Binder mutations at a helix-and-loop site on a DUF4189 domain-containing protein

This site sets a mixed chemical problem. Greasy methionine and proline side chains lie close to a lysine, two acids and several small polar residues, so a binder must cover oily surface without leaving charges unanswered. The target is a DUF4189 domain-containing protein from Lysobacter capsici, and the binder is a 76-residue minibinder. All structures and changes in binding described here were predicted by computation; none was measured.

Target sequence: MKPCHATGLLLLLTANLASAEGACPPGQYQTTPPGVAGPVGCAPIPEREKTRQQWTNQWGALANDGQKTWGISESMPSKKMAISEAMDDCLTRGGKSCKLKLVYSNQCAAIVGTQKNSVVSRAATKDKAINFAADDCRRKAGNNVCWTYYSGCSLPIKTGE

Starting binder sequence: SEEELEENMRELLQLMKELKKGLISMAILLRRIKDNAKDPEAKAAAEKALEKVESFYLIHMESARKVRKEIRKALQ

In silico complex, binder last:
């Protein structure tokens, strides 16, 4: 009986996609700029802050079909649900061969691009996410104009609200 | 009638959207209960229920994708 091969492959693909975007583990926050290639720095949230903060994490994701179709999820209660929602949104919009591009939590994200190329980013605020993606887009755009196609947030919500 | 069939298919698409929204809302609420409950048994029960709801959501999304594909072919 060998169901592990197919199941293991699917789980590995989803785990790898989630990890490739540099998200920090639960209980940690990112200390390096998002959307930049290279090592991602994470640090533990201070113990006293953890015990006094009653916040619920929220997740978002971006998926793309390698063309101009995007799928988006925001404010989802788990990473798996965020990924699944973004993938389904991409397919529902007519995307073919949709793939996860970004998964994030407790942050904001943006898609900026030209007709030929798009880049994604994440940051603590919507404006910062737009600016990071816009800077990246301008470095690649030549004379083409960069446009913000999406920006949004999946920020933590206070427990009990 | 063909009109009734089309109407029923469109209604089913809407109900699948509402079920998705309901599962998300349940997961959000169960997460709040898990995080706020002081009783360890209540926390554990909410966590188990949340895992079940997450599983139902993932199954629903997969099934709904197949059903939507077939319905859209039939409505074209």
């Amino acid at each position: 009986m060998k169901p592990c091969h197919a199941t293991g492959l699917l789980l590995l693909l989803t785990a790898n996609l989630a990890s490739a975007e540099g998200a920090c583990p639960p209980g940690q926050y990112q200390t390096t700029p998002p959307g930049v290639a290279g090592p991602v720095g994470c640090a533990p949230i201070p113990e006293r802050e953890k015990t006094r903060q009653q916040w619920t994490n929220q997740w978002g994701a971006l998926a793309n079909d390698g063309q101009k179709t995007w799928g988006i999820s925001e404010s989802m209660p788990s990473k798996k649900m965020a990924i699944s929602e973004a993938m389904d949104d991409c397919l529902t919009r007519g995307g073919k061969s949709c793939k996860l591009k970004l998964v994030y939590s407790n942050q904001c994200a943006a898609i900026v691009g030209t007709q030929k190329n798009s880049v994604v980013s994440r940051a603590a605020t919507k404006d910062k996410a737009i600016n990071f993606a816009a800077d990246d887009c301008r470095r690649k755009a030549g004379n083409n104009v960069c446009w913000t196609y999406y920006s949004g947030c999946s920020l933590p919500i206070k427990t009990g609200e | 009638s063909e009109e009734e069939l089309e109407e029923n298919m469109r209604e089913l698409l809407q109900l699948m959207k509402e079920l998705k929204k309901g599962l998300i809302s349940m997961a959000i609420l169960l997460r709040r209960i898990k995080d706020n409950a002081k009783d360890p048994e209540a926390k554990a029960a909410a966590e188990k229920a949340l895992e079940k709801v997450e599983s139902f959501y993932l199954i629903h999304m997969e099934s709904a994708r197949k059903v939507r594909k077939e319905i859209r072919k039939a409505l074209q």

On the target, Lys80, Met81, Ser84, Glu85, Asp88, Leu91 and Thr92 lie in helices, while Gln54, Thr56, Met76, Pro77, Ser78 and Thr159 lie in loops. The starting binder met them with two helices. From helix 1, Lys20 formed a salt bridge with target Glu85, Ile24 lay against Met76, and Ala27 sat against Pro77 and Met81. Further along, Ile28 and Arg31 reached Pro77, and Asp35 hydrogen-bonded to Thr56. From helix 2, Glu54 hydrogen-bonded to Ser78 and lay along Lys80 and Met81, Tyr57 covered Met81, Leu58 touched Lys80, and Met61 and Arg68 both met Asp88. Each round below changed the best design so far and was compared with it.

1. Round 1 combined Leu58→Glu and Arg68→Asn, both in helix 2 of the binder. The variant ranked lower, so the starting design stayed in place. Leu58 had rested against target Lys80, whereas Glu58 made only slight contact with Lys80 and Ser84. Arg68 had formed a salt bridge with Asp88, and Asn68 held nothing steadily. Elsewhere, the binder's Lys20 no longer lay against Glu85 and Asp35 lost its hydrogen bond to Thr56, although Glu54 and Tyr57 gained contacts with Ser78 and Ser84. Asn68 has no charge to offer Asp88, which may have contributed, but the round cannot divide the blame between the two mutations.

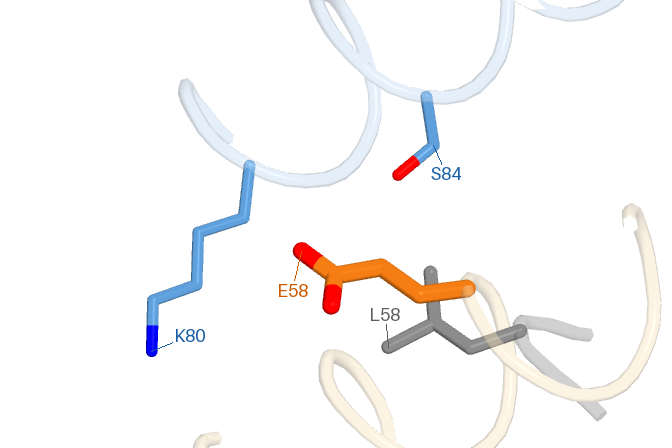
Close-up of Leu58→Glu, with the old side chain gray, the new one orange, and target residues Lys80 and Ser84 blue. Only one of the repeated predictions is pictured each time, with dashes for its possible hydrogen bonds; the text counts only contacts that most of the models share.

2. Round 2 made one mutation in helix 2, Tyr57→Phe. Predicted affinity increased, and Phe57 was carried forward in the best design so far. Tyr57 had lain against target Met81 and hydrogen-bonded to Glu85. Phe57 kept the contact with Met81 but, lacking the hydroxyl, gave up the hydrogen bond. A likely reading is that the aromatic ring mattered more here than the hydroxyl, whose burial may have cost more than its hydrogen bond returned.

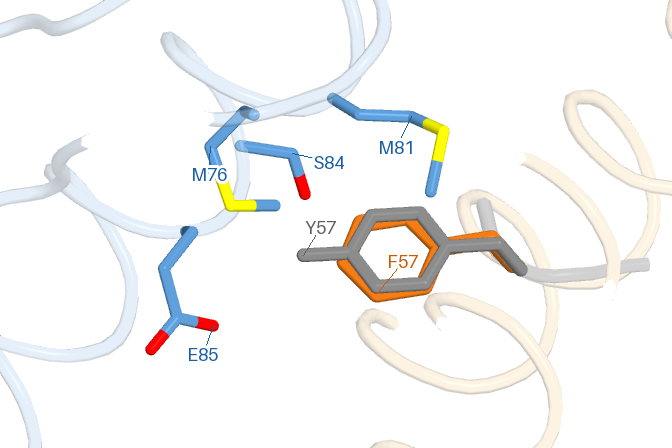
Close-up of Tyr57→Phe, with target residues Met76, Met81, Ser84 and Glu85.

3. Round 3 paired Glu54→Asn with Phe57→Tyr, the second restoring the original residue. The pair ranked far lower and was not kept. In the best design so far, Glu54 hydrogen-bonded to target Ser78 and lay along Lys80 and Met81, while Phe57 covered Met81. The variant's placement on the target was too uncertain for its new contacts to be read. Asn54 is shorter than glutamate and carries no charge to set against Lys80, which may explain part of the fall. Tyr57 had already ranked below Phe57, though by a smaller margin, so position 54 is a plausible main cause, not a proven one.

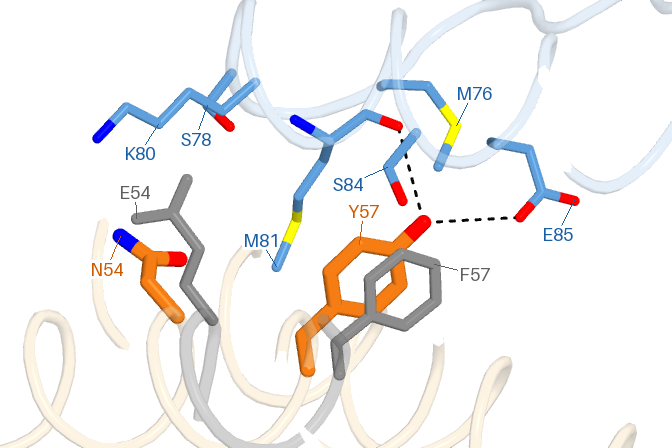
Close-up of Phe57→Tyr and Glu54→Asn, with target residues Met76, Ser78, Lys80, Met81, Ser84 and Glu85.

4. Round 4 combined Glu2→Lys, near the start of helix 1, with Asp35→Asn, near that helix's far end. Predicted affinity was essentially unchanged, and neither mutation was adopted. Residue 2 had no steady contact with the target before or after. Asn35 kept the hydrogen bond that Asp35 had made to target Thr56 and also came to rest against Thr159, while the binder's Arg68 settled against Thr92. The flat result fits a swap in which the main polar contact survived without the negative charge.

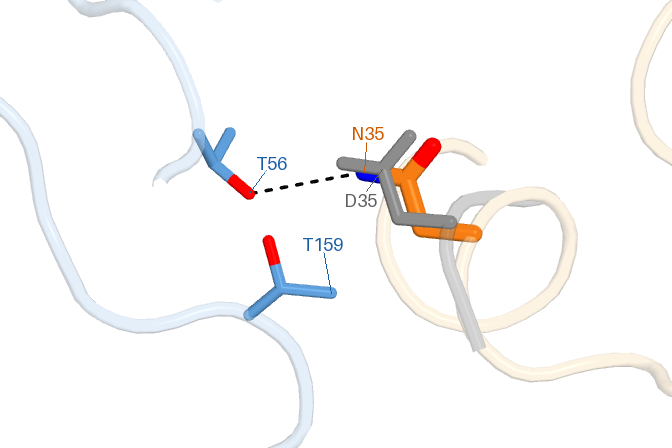
Close-up of Asp35→Asn, with target residues Thr56 and Thr159.

5. Round 5 joined Ala27→Glu in helix 1 to Glu54→Asn in helix 2. Predicted affinity fell steeply, and the best design so far was unchanged. Ala27 had sat against target Pro77 and Met81, and Glu54 had held Ser78, Lys80 and Met81. No trustworthy placement was predicted for the variant, so what replaced those contacts is unknown. Glutamate is larger than alanine and charged, a poor match for a proline and a methionine, but Asn54 was present too and the harm cannot be assigned to either mutation.

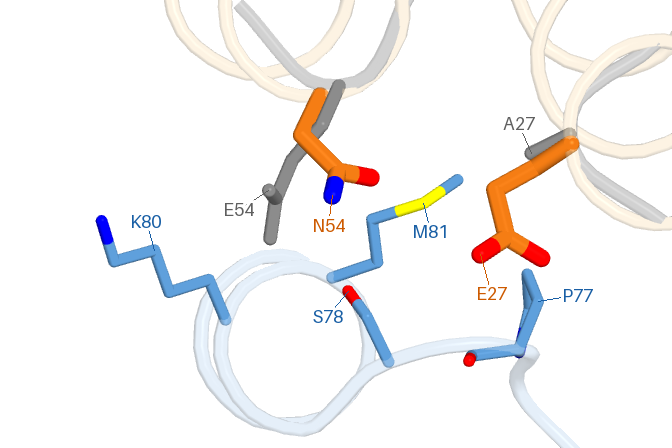
Close-up of Ala27→Glu and Glu54→Asn, with the variant laid onto the earlier design's pose and target residues Pro77, Ser78, Lys80 and Met81.

6. Round 6 tested Ser1→Asn in the loop at the binder's beginning. The ranking stayed about level, and Ser1 was retained. Neither residue had a steady contact with the target. Both are small and polar, and the position appears to lie outside the working interface, so little change would be expected.

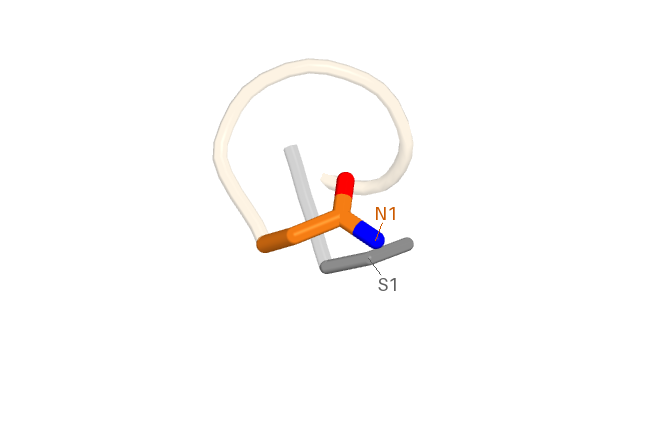
Close-up of Ser1→Asn, with no target residue close enough to be drawn.

7. Round 7 returned to helix 2 with Phe57→Leu. The variant ranked far lower, leaving Phe57 in the best design so far. Phe57 had lain against target Met81; for Leu57, the predicted arrangement was too unsure to describe. Leucine is greasy as well, so oiliness alone does not seem to satisfy this position. The missing aromatic ring is the likelier reason.

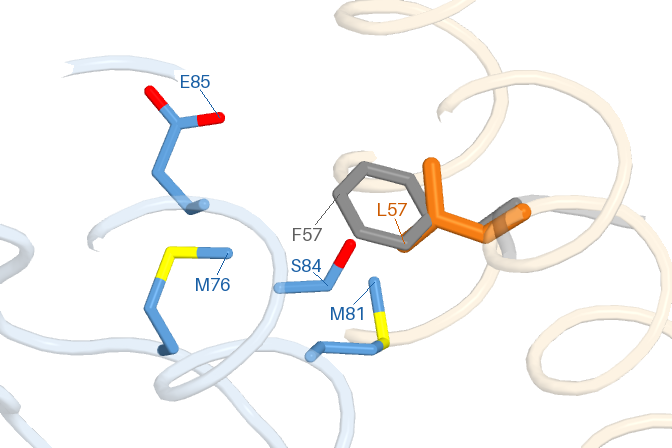
Close-up of Phe57→Leu, with the variant laid onto the earlier design's pose and target residues Met76, Met81, Ser84 and Glu85.

8. Round 8 placed a proline within helix 1 through Leu23→Pro. Predicted affinity decreased, and the mutation was dropped. Contact with the target hardly explains this: Leu23 had only grazed Met81, and Pro23 did the same. The binder's Lys20 even gained a salt bridge with Asp88. Proline fits poorly inside a helix, so the damage probably came through the binder's own shape.

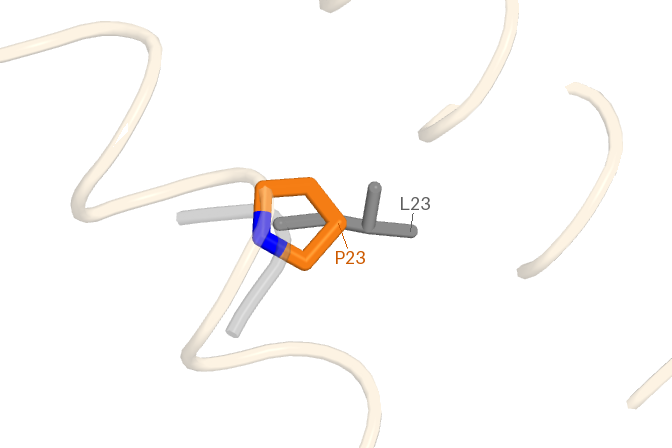
Close-up of Leu23→Pro, with no target residue close enough to be drawn.

9. Round 9 made two mutations in helix 1, Ile28→Asp and Asp35→Asn. The pair ranked higher, and both residues joined the best design so far. Ile28 had lain against target Pro77, while Asp28 only skimmed it. Asn35 hydrogen-bonded to both Thr56 and Thr159, where Asp35 had bonded to Thr56 alone. The binder's Arg31 gained a hydrogen bond to Gln58, though Ile24 lost its contact with Met81. The extra polar contact from Asn35 may have helped, but Asp35→Asn had made no difference when paired with Glu2→Lys. The contributions of the two mutations therefore remain unresolved.

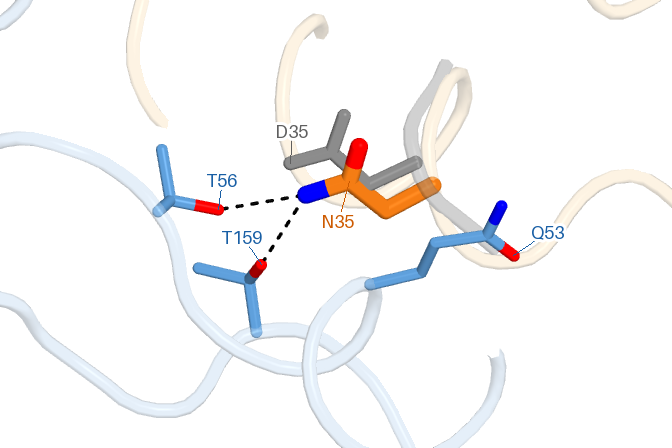
Close-up of Asp35→Asn, with the old binder laid onto the new pose and target residues Gln53, Thr56 and Thr159.

10. Round 10 enlarged a greasy residue in helix 1 with Ile24→Phe. Predicted affinity dropped sharply, so Ile24 remained. Both side chains lay against target Met76 and Pro77, and the direct contacts looked alike. What disappeared was elsewhere: the binder's Lys20 no longer rested against Glu85, and Arg31 lost its hydrogen bond to Gln58. The bulkier phenylalanine may have disturbed its surroundings, although the contacts do not prove it.

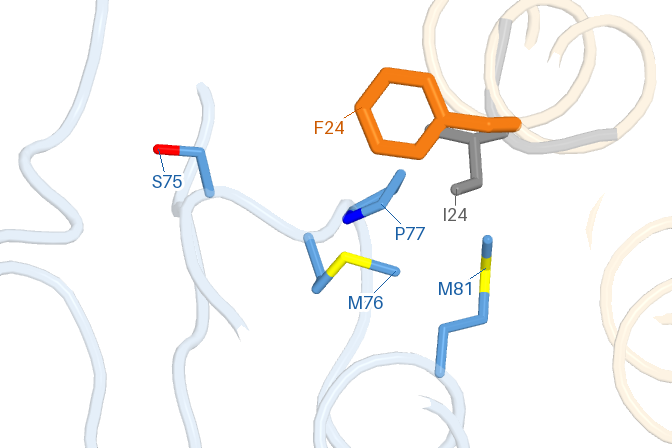
Close-up of Ile24→Phe, with target residues Ser75, Met76, Pro77 and Met81.

11. Round 11 exchanged one greasy side chain for another in helix 2, Met61→Leu. Predicted affinity rose, and Leu61 entered the best design so far. Met61 had rested against target Asp88; Leu61 reached Ser84 as well. Around it, the binder's Ile24 regained Met81, and Phe57 spread onto Ser84 and Glu85. There were losses too: Lys20 left Glu85, Asn35 lost its hydrogen bond to Thr56, and Leu58 moved off Lys80. Since both residues are greasy, the gain probably reflects a difference in side-chain shape.

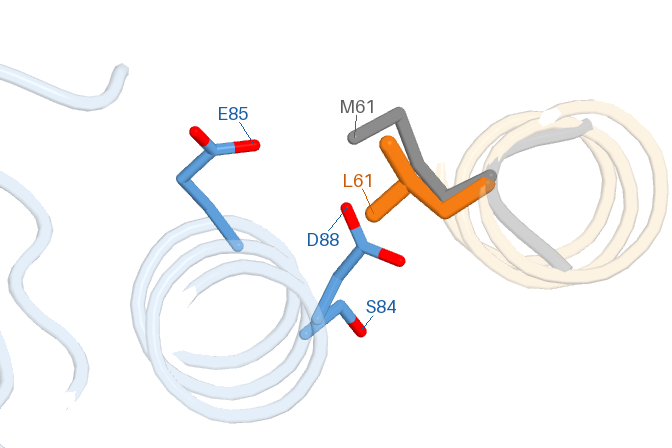
Close-up of Met61→Leu, with the old binder laid onto the new pose and target residues Ser84, Glu85 and Asp88.

12. Round 12 combined Ile33→Pro in helix 1 with Glu54→Ile in helix 2. The variant ranked far lower and was discarded. Ile33 had no steady contact with the target, whereas Glu54 still hydrogen-bonded to Ser78 and lay along Lys80 and Met81. The new placement could not be predicted reliably. Pro33 may have upset the helix and Ile54 removed a negative charge beside Lys80; either could have done harm, and the round does not separate them.

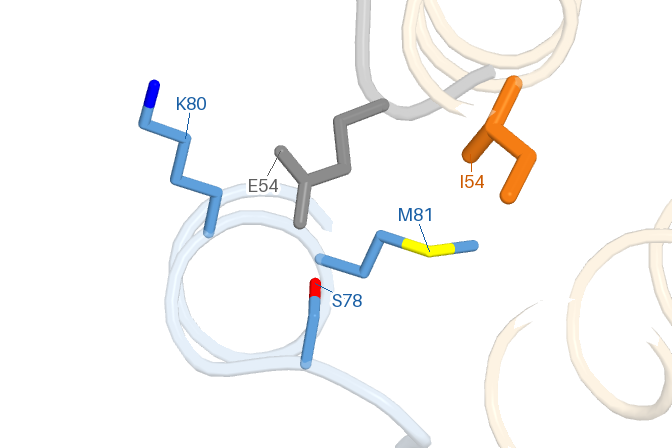
Close-up of Glu54→Ile, with the variant laid onto the earlier design's pose and target residues Ser78, Lys80 and Met81.

13. Round 13 changed position 54 by itself, with Glu54→Pro. Predicted affinity again fell by a large margin, and Glu54 stayed. Its contacts with target Ser78, Lys80 and Met81 were at stake, but the variant had no dependable predicted placement. This time the fall belongs to position 54 alone. Its cause is still mixed, because proline both removes the glutamate's charge and tends to disrupt a helix.

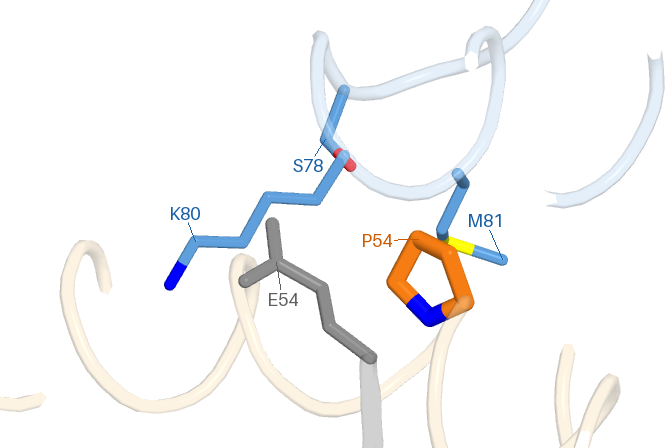
Close-up of Glu54→Pro, with the variant laid onto the earlier design's pose and target residues Ser78, Lys80 and Met81.

14. Round 14 stripped away a long side chain in helix 2 through Arg68→Gly. The ranking barely shifted, and Arg68 was kept. In the best design so far, Arg68 hydrogen-bonded to target Thr92; Gly68, with no side chain to extend, had no steady contact. That hydrogen bond therefore seems to have added little to the predicted binding.

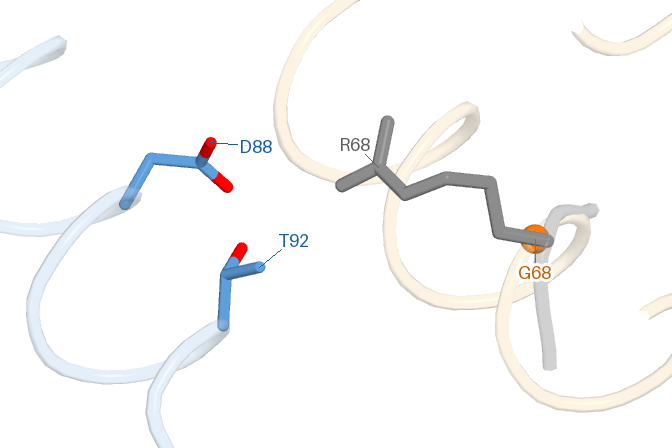
Close-up of Arg68→Gly, with target residues Asp88 and Thr92.

15. Round 15 replaced a charged residue in helix 1 with a greasy one, Arg31→Ile. The variant ranked higher, and Ile31 became part of the best design so far. Arg31 had been busy: it lay against target Thr56 and Pro77, its side chain hydrogen-bonded to the backbone of Asn57 and Pro77, and it also hydrogen-bonded to Gln58. Ile31 kept only the contact with Pro77. The gain despite fewer contacts suggests that a greasy side chain suited the proline, and that burying arginine's charge may have cost more than its hydrogen bonds repaid.

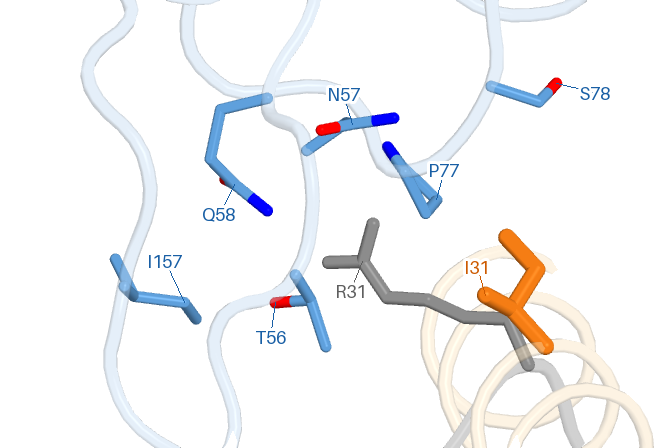
Close-up of Arg31→Ile, with target residues Thr56, Asn57, Gln58, Pro77, Ser78 and Ile157.

16. Round 16 tried Leu61→Ile in helix 2. Predicted affinity fell heavily, and Leu61 was retained. Both residues lay against target Ser84 and Asp88, but with Ile61 the neighboring Phe57 of the binder lost its contacts with Ser84 and Glu85. Leucine and isoleucine have the same number of atoms and are similarly greasy, so the difference probably lies in where the side chain branches.

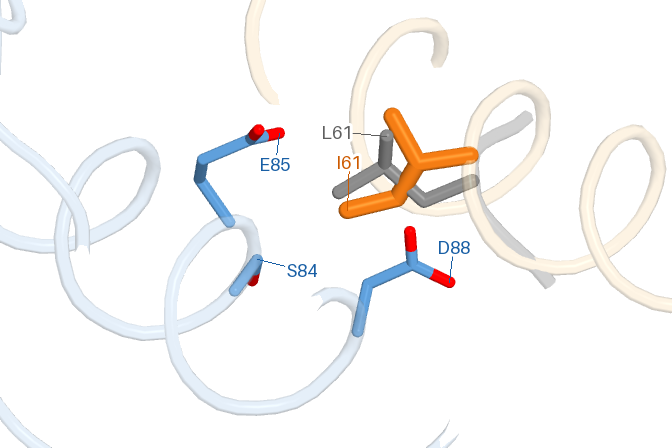
Close-up of Leu61→Ile, with target residues Ser84, Glu85 and Asp88.

17. Round 17 combined Phe57→Ile and Arg68→Gln in helix 2. The pair ranked far lower and was not carried forward. Phe57 had covered target Met76, Met81, Ser84 and Glu85, and Arg68 had hydrogen-bonded to Thr92. The variant's placement was too doubtful to show what survived. Isoleucine lacks the aromatic ring, and removing the side chain at position 68 had earlier changed little, so Ile57 is the stronger suspect. The pairing leaves that unproven.

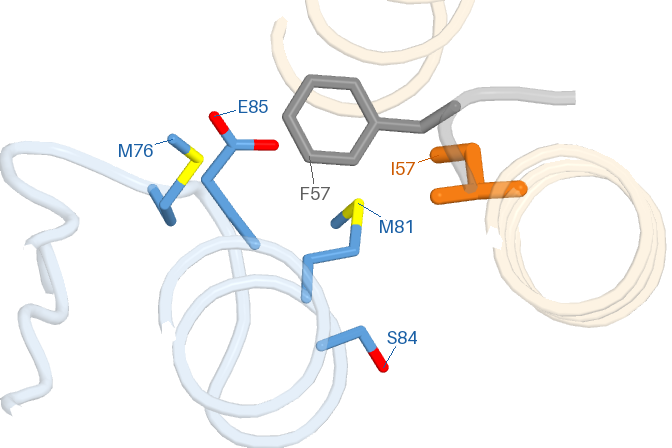
Close-up of Phe57→Ile, with target residues Met76, Met81, Ser84 and Glu85.

18. Round 18 joined Ile31→Phe to Asn36→Thr, both in helix 1. Predicted affinity declined, and neither mutation was accepted. Phe31 kept the contact with target Pro77 and added Ser78. Asn36 had hydrogen-bonded to Gln54, while Thr36 made only faint contact with Gln54 and Thr159. Losing that hydrogen bond may have outweighed the larger greasy surface, but the separate effects are unknown.

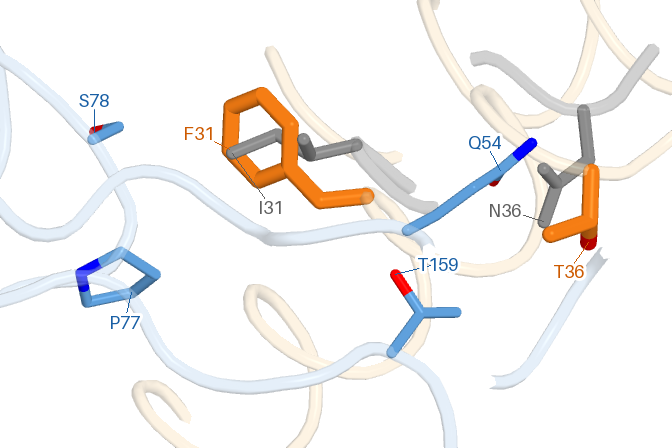
Close-up of Ile31→Phe and Asn36→Thr, with target residues Gln54, Pro77, Ser78 and Thr159.

The best design overall was the one reached in round 15. It carried Phe57, Asp28, Asn35, Leu61 and Ile31, and it ranked far higher than the starting design.

Final binder sequence: SEEELEENMRELLQLMKELKKGLISMADLLIRIKNNAKDPEAKAAAEKALEKVESFFLIHLESARKVRKEIRKALQ

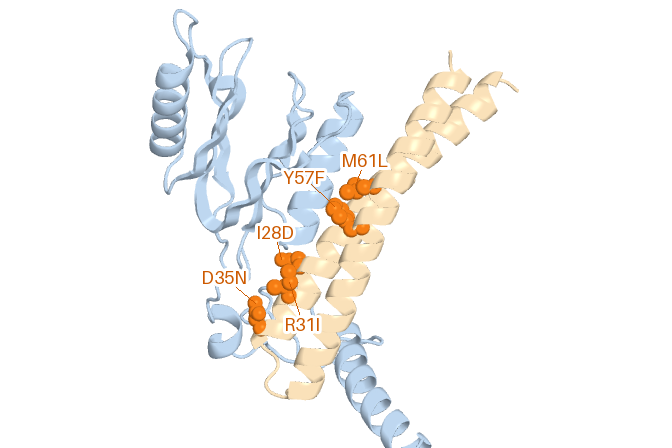
The whole final complex, with the target pale blue, the binder pale orange, and the side chains that differ from the start shown as orange spheres.

The predictions favor a binder that divides the work by chemistry. Across target Met76, Met81, Ser84 and Glu85, position 57 calls for an aromatic side chain, and phenylalanine ranked above tyrosine. Leucine there ranked far lower, as did isoleucine in a paired change. Beside it, position 61 favors leucine against Ser84 and Asp88, with methionine lower and isoleucine much lower. Along helix 1, Ile24 suits Met76, Pro77 and Met81 better than phenylalanine does. Ile31 suits Pro77 better than arginine, while the case against phenylalanine at 31 is clouded by its partner mutation.

Position 54 most clearly favors glutamate, which meets Ser78, Lys80 and Met81. Every variant containing a replacement there ranked far lower, although only proline was tested alone. Small Ala27 fits against Pro77 and Met81, and a large charged residue looks risky there, again on paired evidence. Asn35 and Asp28 were adopted together, so neither can be recommended separately with confidence, and the same caution applies to keeping Asn36 for its hydrogen bond to Gln54. In the final design, Lys20 and Arg65 form salt bridges with Glu85 and Asp88; this match of charges is sensible, but neither position was varied. Arg68 seems dispensable in the later design. Proline within the helices is best avoided, as is trading a well-fitted greasy side chain for another merely because both are greasy.